A minibinder against an alphaproteobacterial thymidine kinase

A phenylalanine in a loop of thymidine kinase from Alphaproteobacteria was the landmark of this site, surrounded by side chains of a 75-residue minibinder. All structures and binding outcomes described here were predicted by computer, and none was measured.

Target sequence: MAKLHFIYSVMNAGKTTHLLQVRYNYIENGGHVLLFTSLIDDRFGVGKVKSRIGLEADAIPLRKDDDIAAFVAAEHARKKVTVVLIDEVQFMTADQVRQLAWIVDELKIPVMAYGLKNNVYGTLFSDAIVAMMALAEDFQEIKQLCHCGRKATMILKYDRNGEAVRSGEVVEIGGEGRYVSVCRPHWTKGDIGPAARQLLAHPIAAE

Starting binder: GGEERRKELMLEMLSEIVDLLYEAMIELNKAFEKFVKEVGEDNVTDEEVEIYKDIFYKIHDALKKVVRIYGKVAQ

This is the structural model for those sequences.
């Protein structure tokens, strides 16, 4: 039975690799895989999904005004679609997430949606994630560890002085943002751990 | 007959166009990656990036249109 799956992580580590491995397995068995990405602002490589270990695949960009249900239905009529994979689901709209549910229910195509569950302020990332939590039938966490060895569940943002950033009004700009995945107790304390402190003391810039 | 065969030929043509548009996006990405690699990321201008993105999204929009037309003809 086809289901809507939400595969999530605290930060991007391991999530994209899992997606690309699933994609590879379907393709090797003769499947027709549609891979979408909702992250469309990358300066280089529009329509790509890349992992930290160098795996990559071409993807169909999904803009917020795109009707993914209509596209998948028409493509399915042309060439039977085996699975739909979504990267960066947190950037979809809630209506688009309802379209994913429609794809599962009406077309009987499994949908595996990958993304970040939480923002840095300890709430759900977006209205799309609220919709995913309500509509998904299967949930899988890609686990990461806190510096204390416990499961990381929170994204802790910190400044150049190692102090936790807690304000919703702080602008997050590329190269300036510092993040570590931690358990909730260490998120609450603002404890970034020894590795992050060492990077602040001895930055390895320009890698 | 003839009307059913004409529809089949149109669907075959539209399906081939869809496949070509998918390939065009893939090959454009390969070509741009090669360009970036040879020039160096820091040396790629914003104008060059915008040319690539404009072409890519035009092909993507065409893909969406042809897939939709296929669906309507197949009804």
């Amino acid at each position: 039975m086809a289901k809507l799956h939400f595969i999530y992580s605290v930060m991007n580590a391991g999530k994209t690799t899992h997606l690309l491995q699933v994609r590879y397995n379907y393709i090797e068995n003769g499947g027709h895989v549609l891979l979408f990405t909702s992250l469309i602002d990358d300066r280089f490589g529009v329509g790509k999904v890349k992992s930290r270990i160098g795996l990559e695949a071409d993807a169909i960009p999904l803009r917020k005004d795109d009707d993914i249900a209509a596209f998948v239905a028409a493509e399915h009529a042309r060439k039977k679609v085996t699975v739909v994979l979504i990267d960066e689901v947190q950037f979809m709209t809630a209506d688009q997430v309802r379209q994913l549910a429609w794809i599962v229910d009406e077309l009987k195509i499994p949908v595996m949606a990958y993304g970040l569950k939480n923002n840095v302020y300890g709430t759900l990332f977006s209205d799309a994630i609220v919709a995913m939590m309500a509509l998904a039938e299967d949930f899988q966490e890609i686990k990461q560890l806190c510096h204390c060895g416990r499961k990381a569940t929170m994204i802790l943002k910190y400044d150049r002085n190692g102090e936790a950033v807690r304000s919703g009004e702080v602008v997050e700009i590329g190269g300036e943002g510092r993040y570590v995945s931690v358990c909730r107790p260490h998120w609450t304390k603002g404890d970034i751990g020894p590795a992050a402190r060492q990077l602040l003391a001895h930055p390895i810039a320009a890698e | 007959g003839g009307e059913e065969r004409r529809k089949e030929l149109m669907l075959e043509m539209l399906s081939e166009i869809v496949d070509l548009l998918y390939e065009a996006m893939i090959e454009l990405n390969k070509a741009f990656e090669k360009f970036v690699k040879e020039v160096g990321e820091d040396n790629v201008t914003d104008e060059e990036v915008e040319i690539y993105k404009d072409i890519f999204y035009k092909i993507h929009d065409a893909l969406k249109k042809v897939v939709r037309i296929y669906g309507k003809v197949a009804q």

That residue, target Phe44, lay where the binder's two helices turned into their connecting loop. The helices continued across target Val46 and Pro61 to Phe71 and Arg78. Each variant was made from the running best, initially the starting binder, and its edits were carried forward only if the prediction improved.

1. With V18T+H60R, the predicted association with the target deteriorated sharply. Binder Val18 had rested against target Arg78, and binder His60 against target Ile60 and Pro61. The variant could not be placed reliably, so the effects of a more polar threonine and a longer, charged arginine could not be traced.

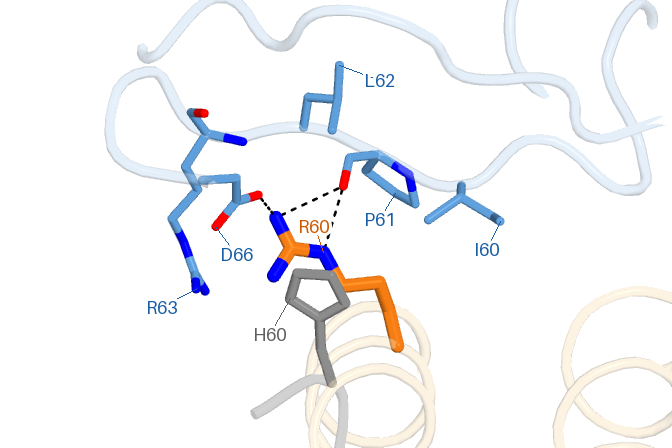
H60R near target Ile60, Pro61, Arg63 and Asp66, with the old side chain gray, the new one orange and target residues blue. The close-ups each come from a single predicted structure, whose polar contacts are dashed; the discussion ignores those that don't recur across predictions.

2. Modelled binding after V44L+L63F was far weaker. Binder Val44 had touched target Phe44 and hydrogen-bonded through its backbone to target Arg43, while binder Leu63 had met target Phe71. Both edits added hydrophobic bulk, but without a dependable structure, crowding remained only a possible cause.

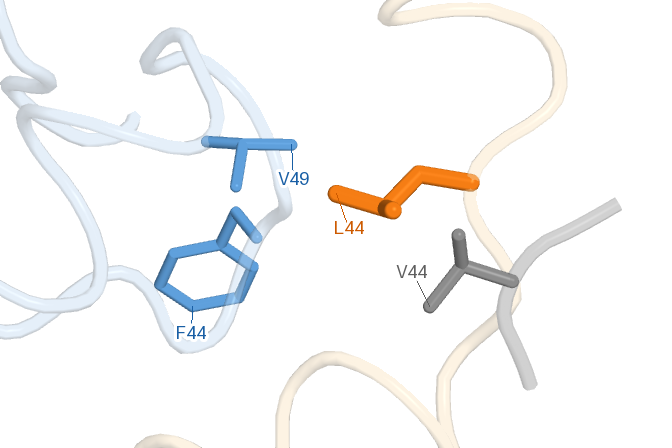
V44L beside target Phe44 and Val49.

3. Predicted affinity after D19E+Y22M stood far below that of the running best. Binder Asp19 had formed a salt bridge with target Arg78, and binder Tyr22 had lain against target Ile60 and Glu75. No trustworthy arrangement emerged. Lengthening the acid or removing the ring may have spoiled the fit.

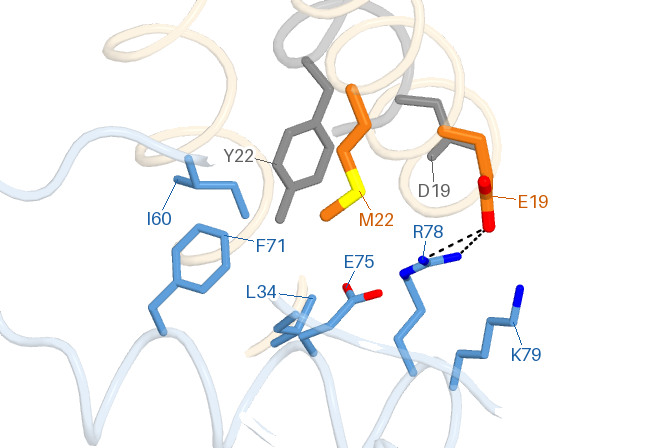
D19E+Y22M among target Ile60, Phe71, Glu75 and Arg78.

4. For computed binding to the target, K64M was beneficial, and it was carried forward. Binder Lys64 had touched target Phe71 and paired with Asp66, but sat near the target's positive Arg63. Methionine packed against both Asp66 and Phe71, and binder His60 gained a hydrogen bond to Arg63. Relief of charge repulsion plausibly outweighed the lost salt bridge.

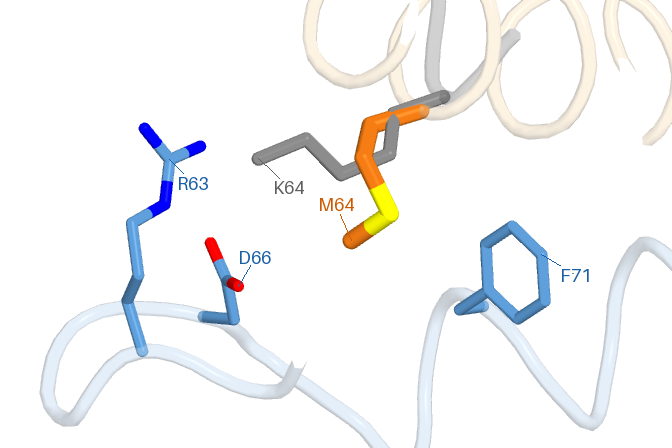
K64M with target Arg63, Asp66 and Phe71.

5. With V49I, the modelled association seemed to hold, and the edit was not kept. Isoleucine touched target Arg43 and Phe44 just as valine had, so its extra carbon found no new partner. Binder Lys53 lost its packing against Arg43, and binder His60 its hydrogen bond to target Arg63, at no evident net cost.

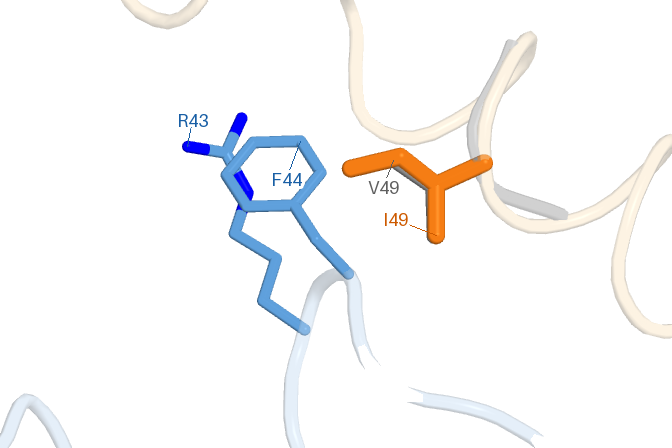
V49I beside target Arg43 and Phe44.

6. Binding after S15Q was predicted to be much weaker. Binder Ser15 had nestled against target Arg78 and hydrogen-bonded to it. Glutamine can also form hydrogen bonds, so its length may have been the difficulty, although the complex was too uncertain to show this.

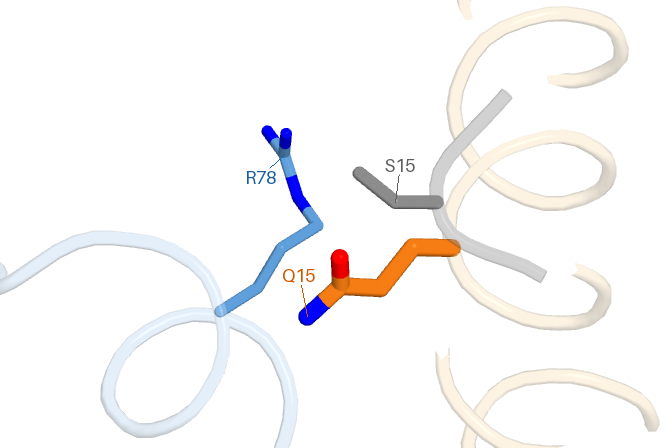
S15Q beside target Arg78.

7. Computed affinity after E41F+Y57E fell far below that of the running best. Binder residue 41 still touched target Phe44. Binder Tyr57 had covered target Val46, Pro61 and Arg63, whereas glutamate made only a salt bridge to Arg63. New polar contacts elsewhere did not compensate. Losing the ring's broad surface was a likely cause, though neither edit was tested alone.

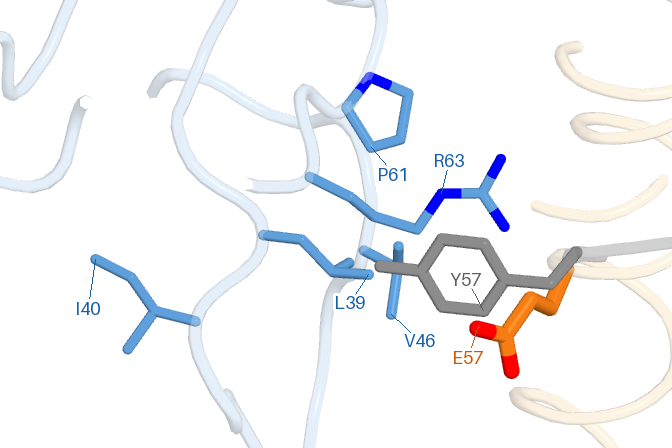
Y57E near target Val46, Pro61 and Arg63.

8. For predicted binding, V36F+Y70L was very harmful. Binder Val36 had adjoined target Phe44, and binder Tyr70 had leaned on target Ala77 and Arg78. The edits added a ring at one end of the interface and removed one at the other, leaving no reliable structure from which to apportion the damage.

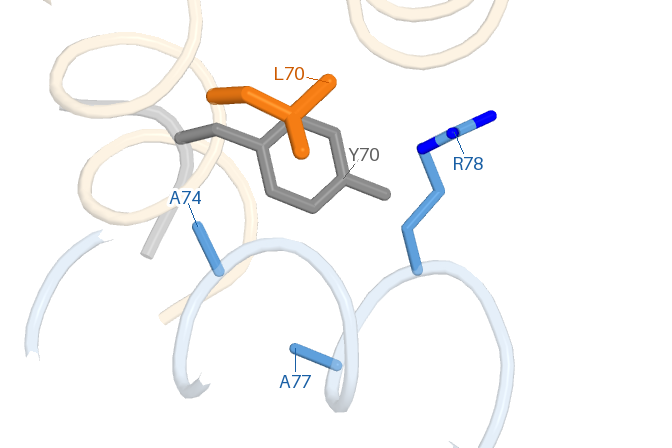
Y70L with target Ala74, Ala77 and Arg78.

9. With V18W+L63M, the computed association deteriorated severely. Binder Val18 and Leu63 had contacted target Arg78 and Phe71, respectively. Tryptophan may have been too bulky, or methionine too flexible, but the variant's position on the target was too doubtful to decide.

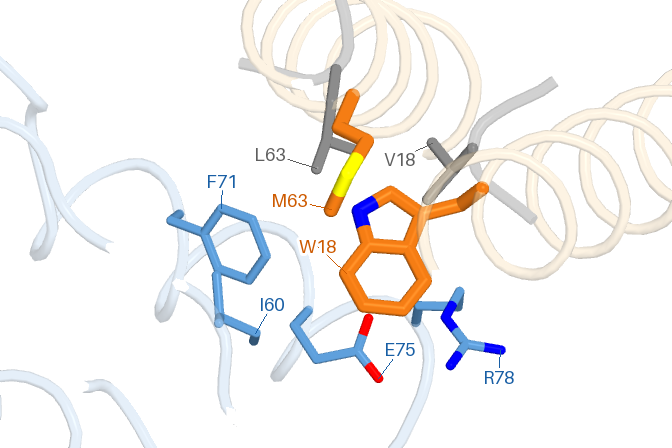
V18W+L63M near target Ile60, Phe71, Glu75 and Arg78.

10. Expected binding after N29E+E41K was far weaker. Binder Asn29 had hydrogen-bonded to the backbone of target Val46. Glutamate lost that bond and lay against target Gly47 and Lys48, close to the negative Asp58. Binder Lys41 preserved the contact with target Phe44, while binder His60 lost its bond to target Arg63. Exchanging a backbone hydrogen bond for repulsion offered the readiest explanation, although the charge reversal at 41 could have contributed.

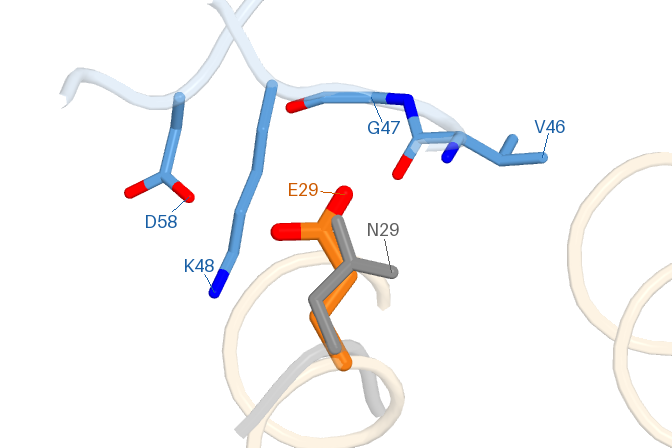
N29E among target Val46, Gly47, Lys48 and Asp58.

11. Modelled affinity after Y22E+F32Y stood far below that of the running best. Binder residue 22 gave up its packing against target Ile60 and Glu75 and brought a like charge near the latter. Binder Tyr32 still touched target Phe44 and added a hydrogen bond to the Arg43 backbone, but binder Val49 and Lys53 lost contacts with that loop. Both variants lacking Tyr22 fared badly, hinting that its ring mattered, though each carried a second edit.

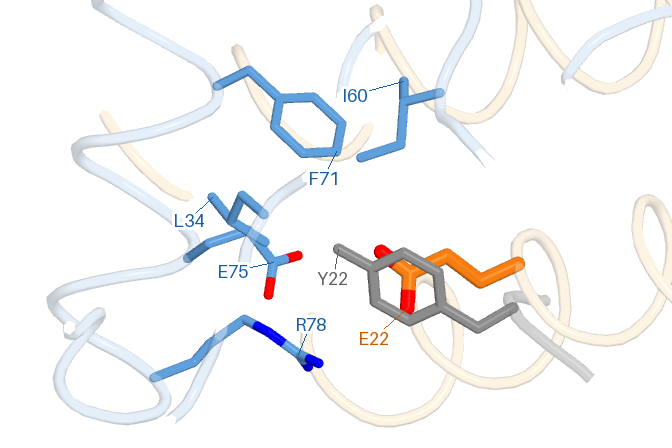
Y22E near target Ile60, Phe71 and Glu75.

12. For binding to the target, S15N+T45W was predicted to be harmful. Binder Asn15 touched target Arg78 without serine's hydrogen bond, and binder residue 45 only grazed target Arg43 before and after. Binder His60 and Tyr70 also lost contacts with target Arg63 and Ala77, respectively. Together with S15Q, this suggested that a short hydroxyl side chain suited Arg78 better than an amide.

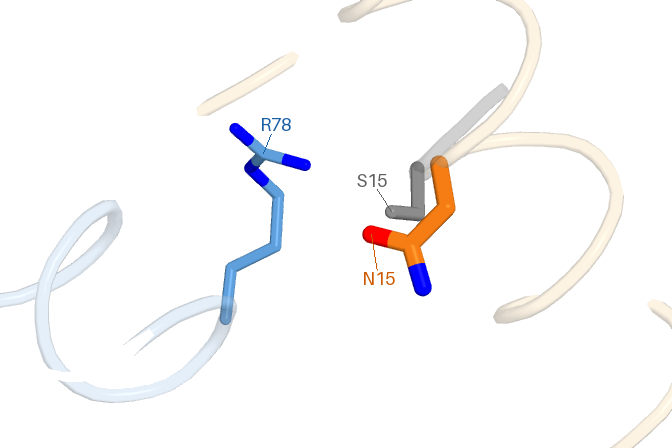
S15N beside target Arg78.

13. With M25R+F56Y, the predicted association improved, and both edits joined K64M. Binder Met25 had made no lasting target contact, whereas arginine reached the backbone of target Ala59 with a hydrogen bond. Binder Tyr56 retained phenylalanine's packing against target Val46 and Pro61. Binder Tyr52 gained contact with target Gly45, although binder Val49 left target Phe44 and binder His60 lost its bonds to target Pro61 and Arg63. The new backbone bond may have helped, but the edits were not separated.

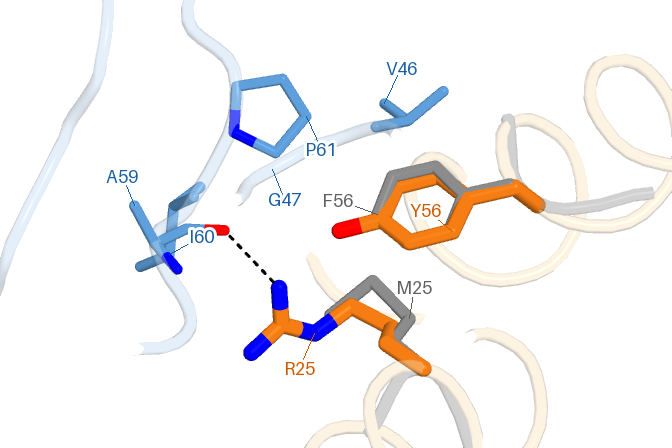
M25R+F56Y with target Val46, Ala59 and Pro61.

14. Computed binding after V18D+V49D was weaker. Binder Asp18 and Asp49 added salt bridges to target Arg78 and Arg43, which the valines had simply rested against. However, Asp18 also approached the target's negative Glu75, which lost its packing with binder Tyr22. Repulsion and the cost of stripping water from carboxylates may have exceeded the gain.

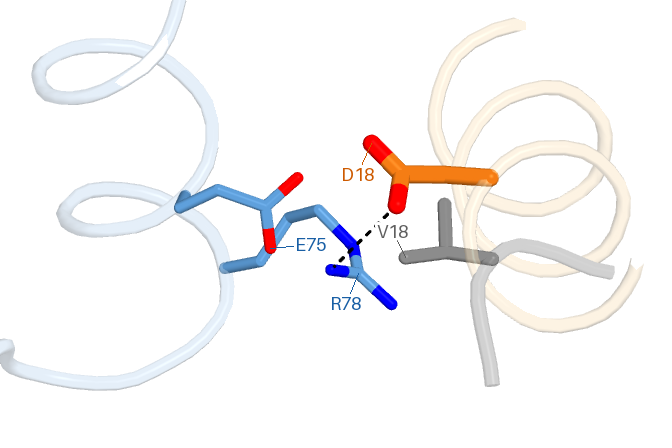
V18D near target Glu75 and Arg78.

15. Predicted affinity after V49W+Y56W stood about level with that of the running best, which remained in place. Both tryptophans kept the earlier packing, with binder Trp49 adding target Phe44 and binder Trp56 adding target Gly47. Contacts with target Gly45, Arg63 and Ala74 were lost elsewhere, so the larger rings appeared to redistribute the packing without improving it.

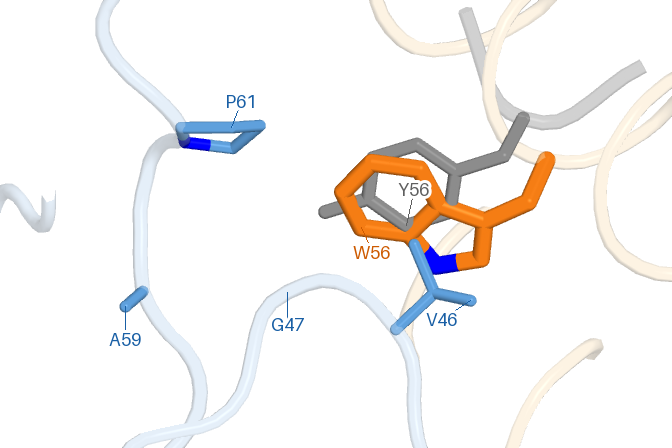
Y56W among target Val46, Gly47, Ala59 and Pro61.

16. For modelled binding, Y57W+H60R was beneficial, and both edits were kept. Binder Trp57 covered target Val46, Pro61 and Arg63, as tyrosine had. Binder Arg60 retained histidine's contact with Pro61, touched target Ile60 and formed a salt bridge with target Asp66, despite the nearby positive Arg63. Binder Tyr56 also gained a hydrogen bond to the target's Ala59 backbone. The poor showing of H60R in variant 1 may therefore have reflected V18T or different neighbours, such as the positive Lys64 then on the binder.

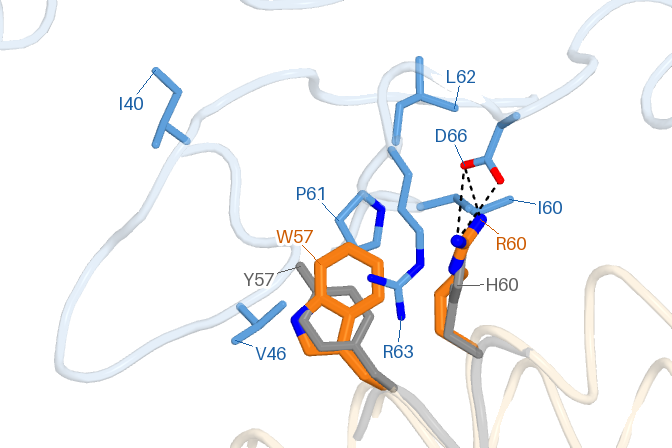
Y57W+H60R with target Val46, Ile60, Pro61, Arg63 and Asp66.

17. With V44R, the computed association seemed to hold, and valine was retained. Arginine merely brushed target Arg43, giving up valine's backbone hydrogen bond to it and the contact with target Phe44. Binder Phe32, Val36 and Glu41 also parted from Phe44. The contacts did not explain why these losses cost so little.

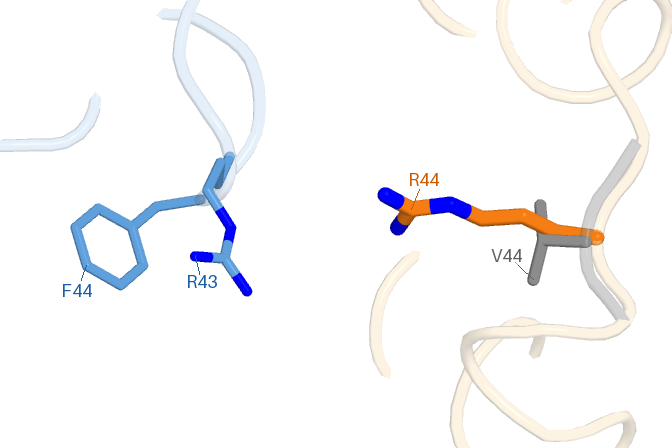
V44R beside target Arg43 and Phe44.

The overall best was variant 16, which carried M25R+F56Y+Y57W+H60R+K64M. Its interface was modelled with confidence, and its predicted binding far surpassed that of the starting binder.

Final binder: GGEERRKELMLEMLSEIVDLLYEARIELNKAFEKFVKEVGEDNVTDEEVEIYKDIYWKIRDALMKVVRIYGKVAQ

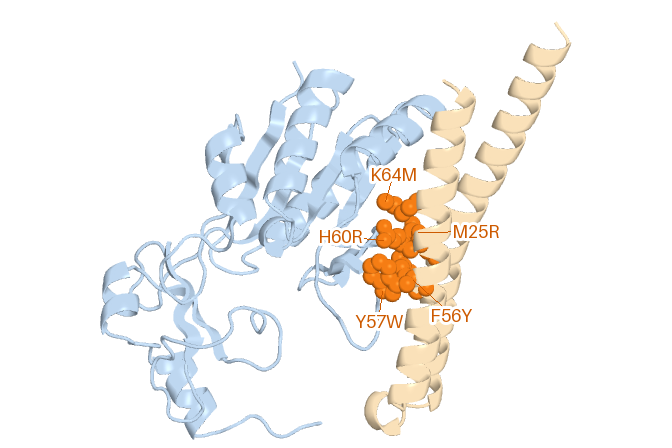
The whole final complex, with the target pale blue, the binder pale orange and the side chains changed from the start as orange spheres.

The predictions favored a binder with aromatic side chains at 56 and 57 over target Val46 and Pro61, supported by hydrogen bonds from binder Arg25, Asn29 and Tyr56 to the target backbone. Near target Arg63, Asp66 and Phe71, they favored neutral methionine at binder position 64, and arginine at 60 when accompanied by Trp57. Around target Arg78, the preferred binder residues remained small, polar Ser15, compact Val18, acidic Asp19 and aromatic Tyr22 and Tyr70, though most of this evidence came from paired edits.

Near target Phe44, binder position 49 tolerated larger hydrophobic side chains and position 44 tolerated arginine, without predicted gain. The predictions argued against amides at binder position 15 and against acids at 18, 22 or 29, next to target Glu75 or Asp58. They also disfavored variants that gave up a ring or a valine for a salt bridge, as at binder positions 57 and 49.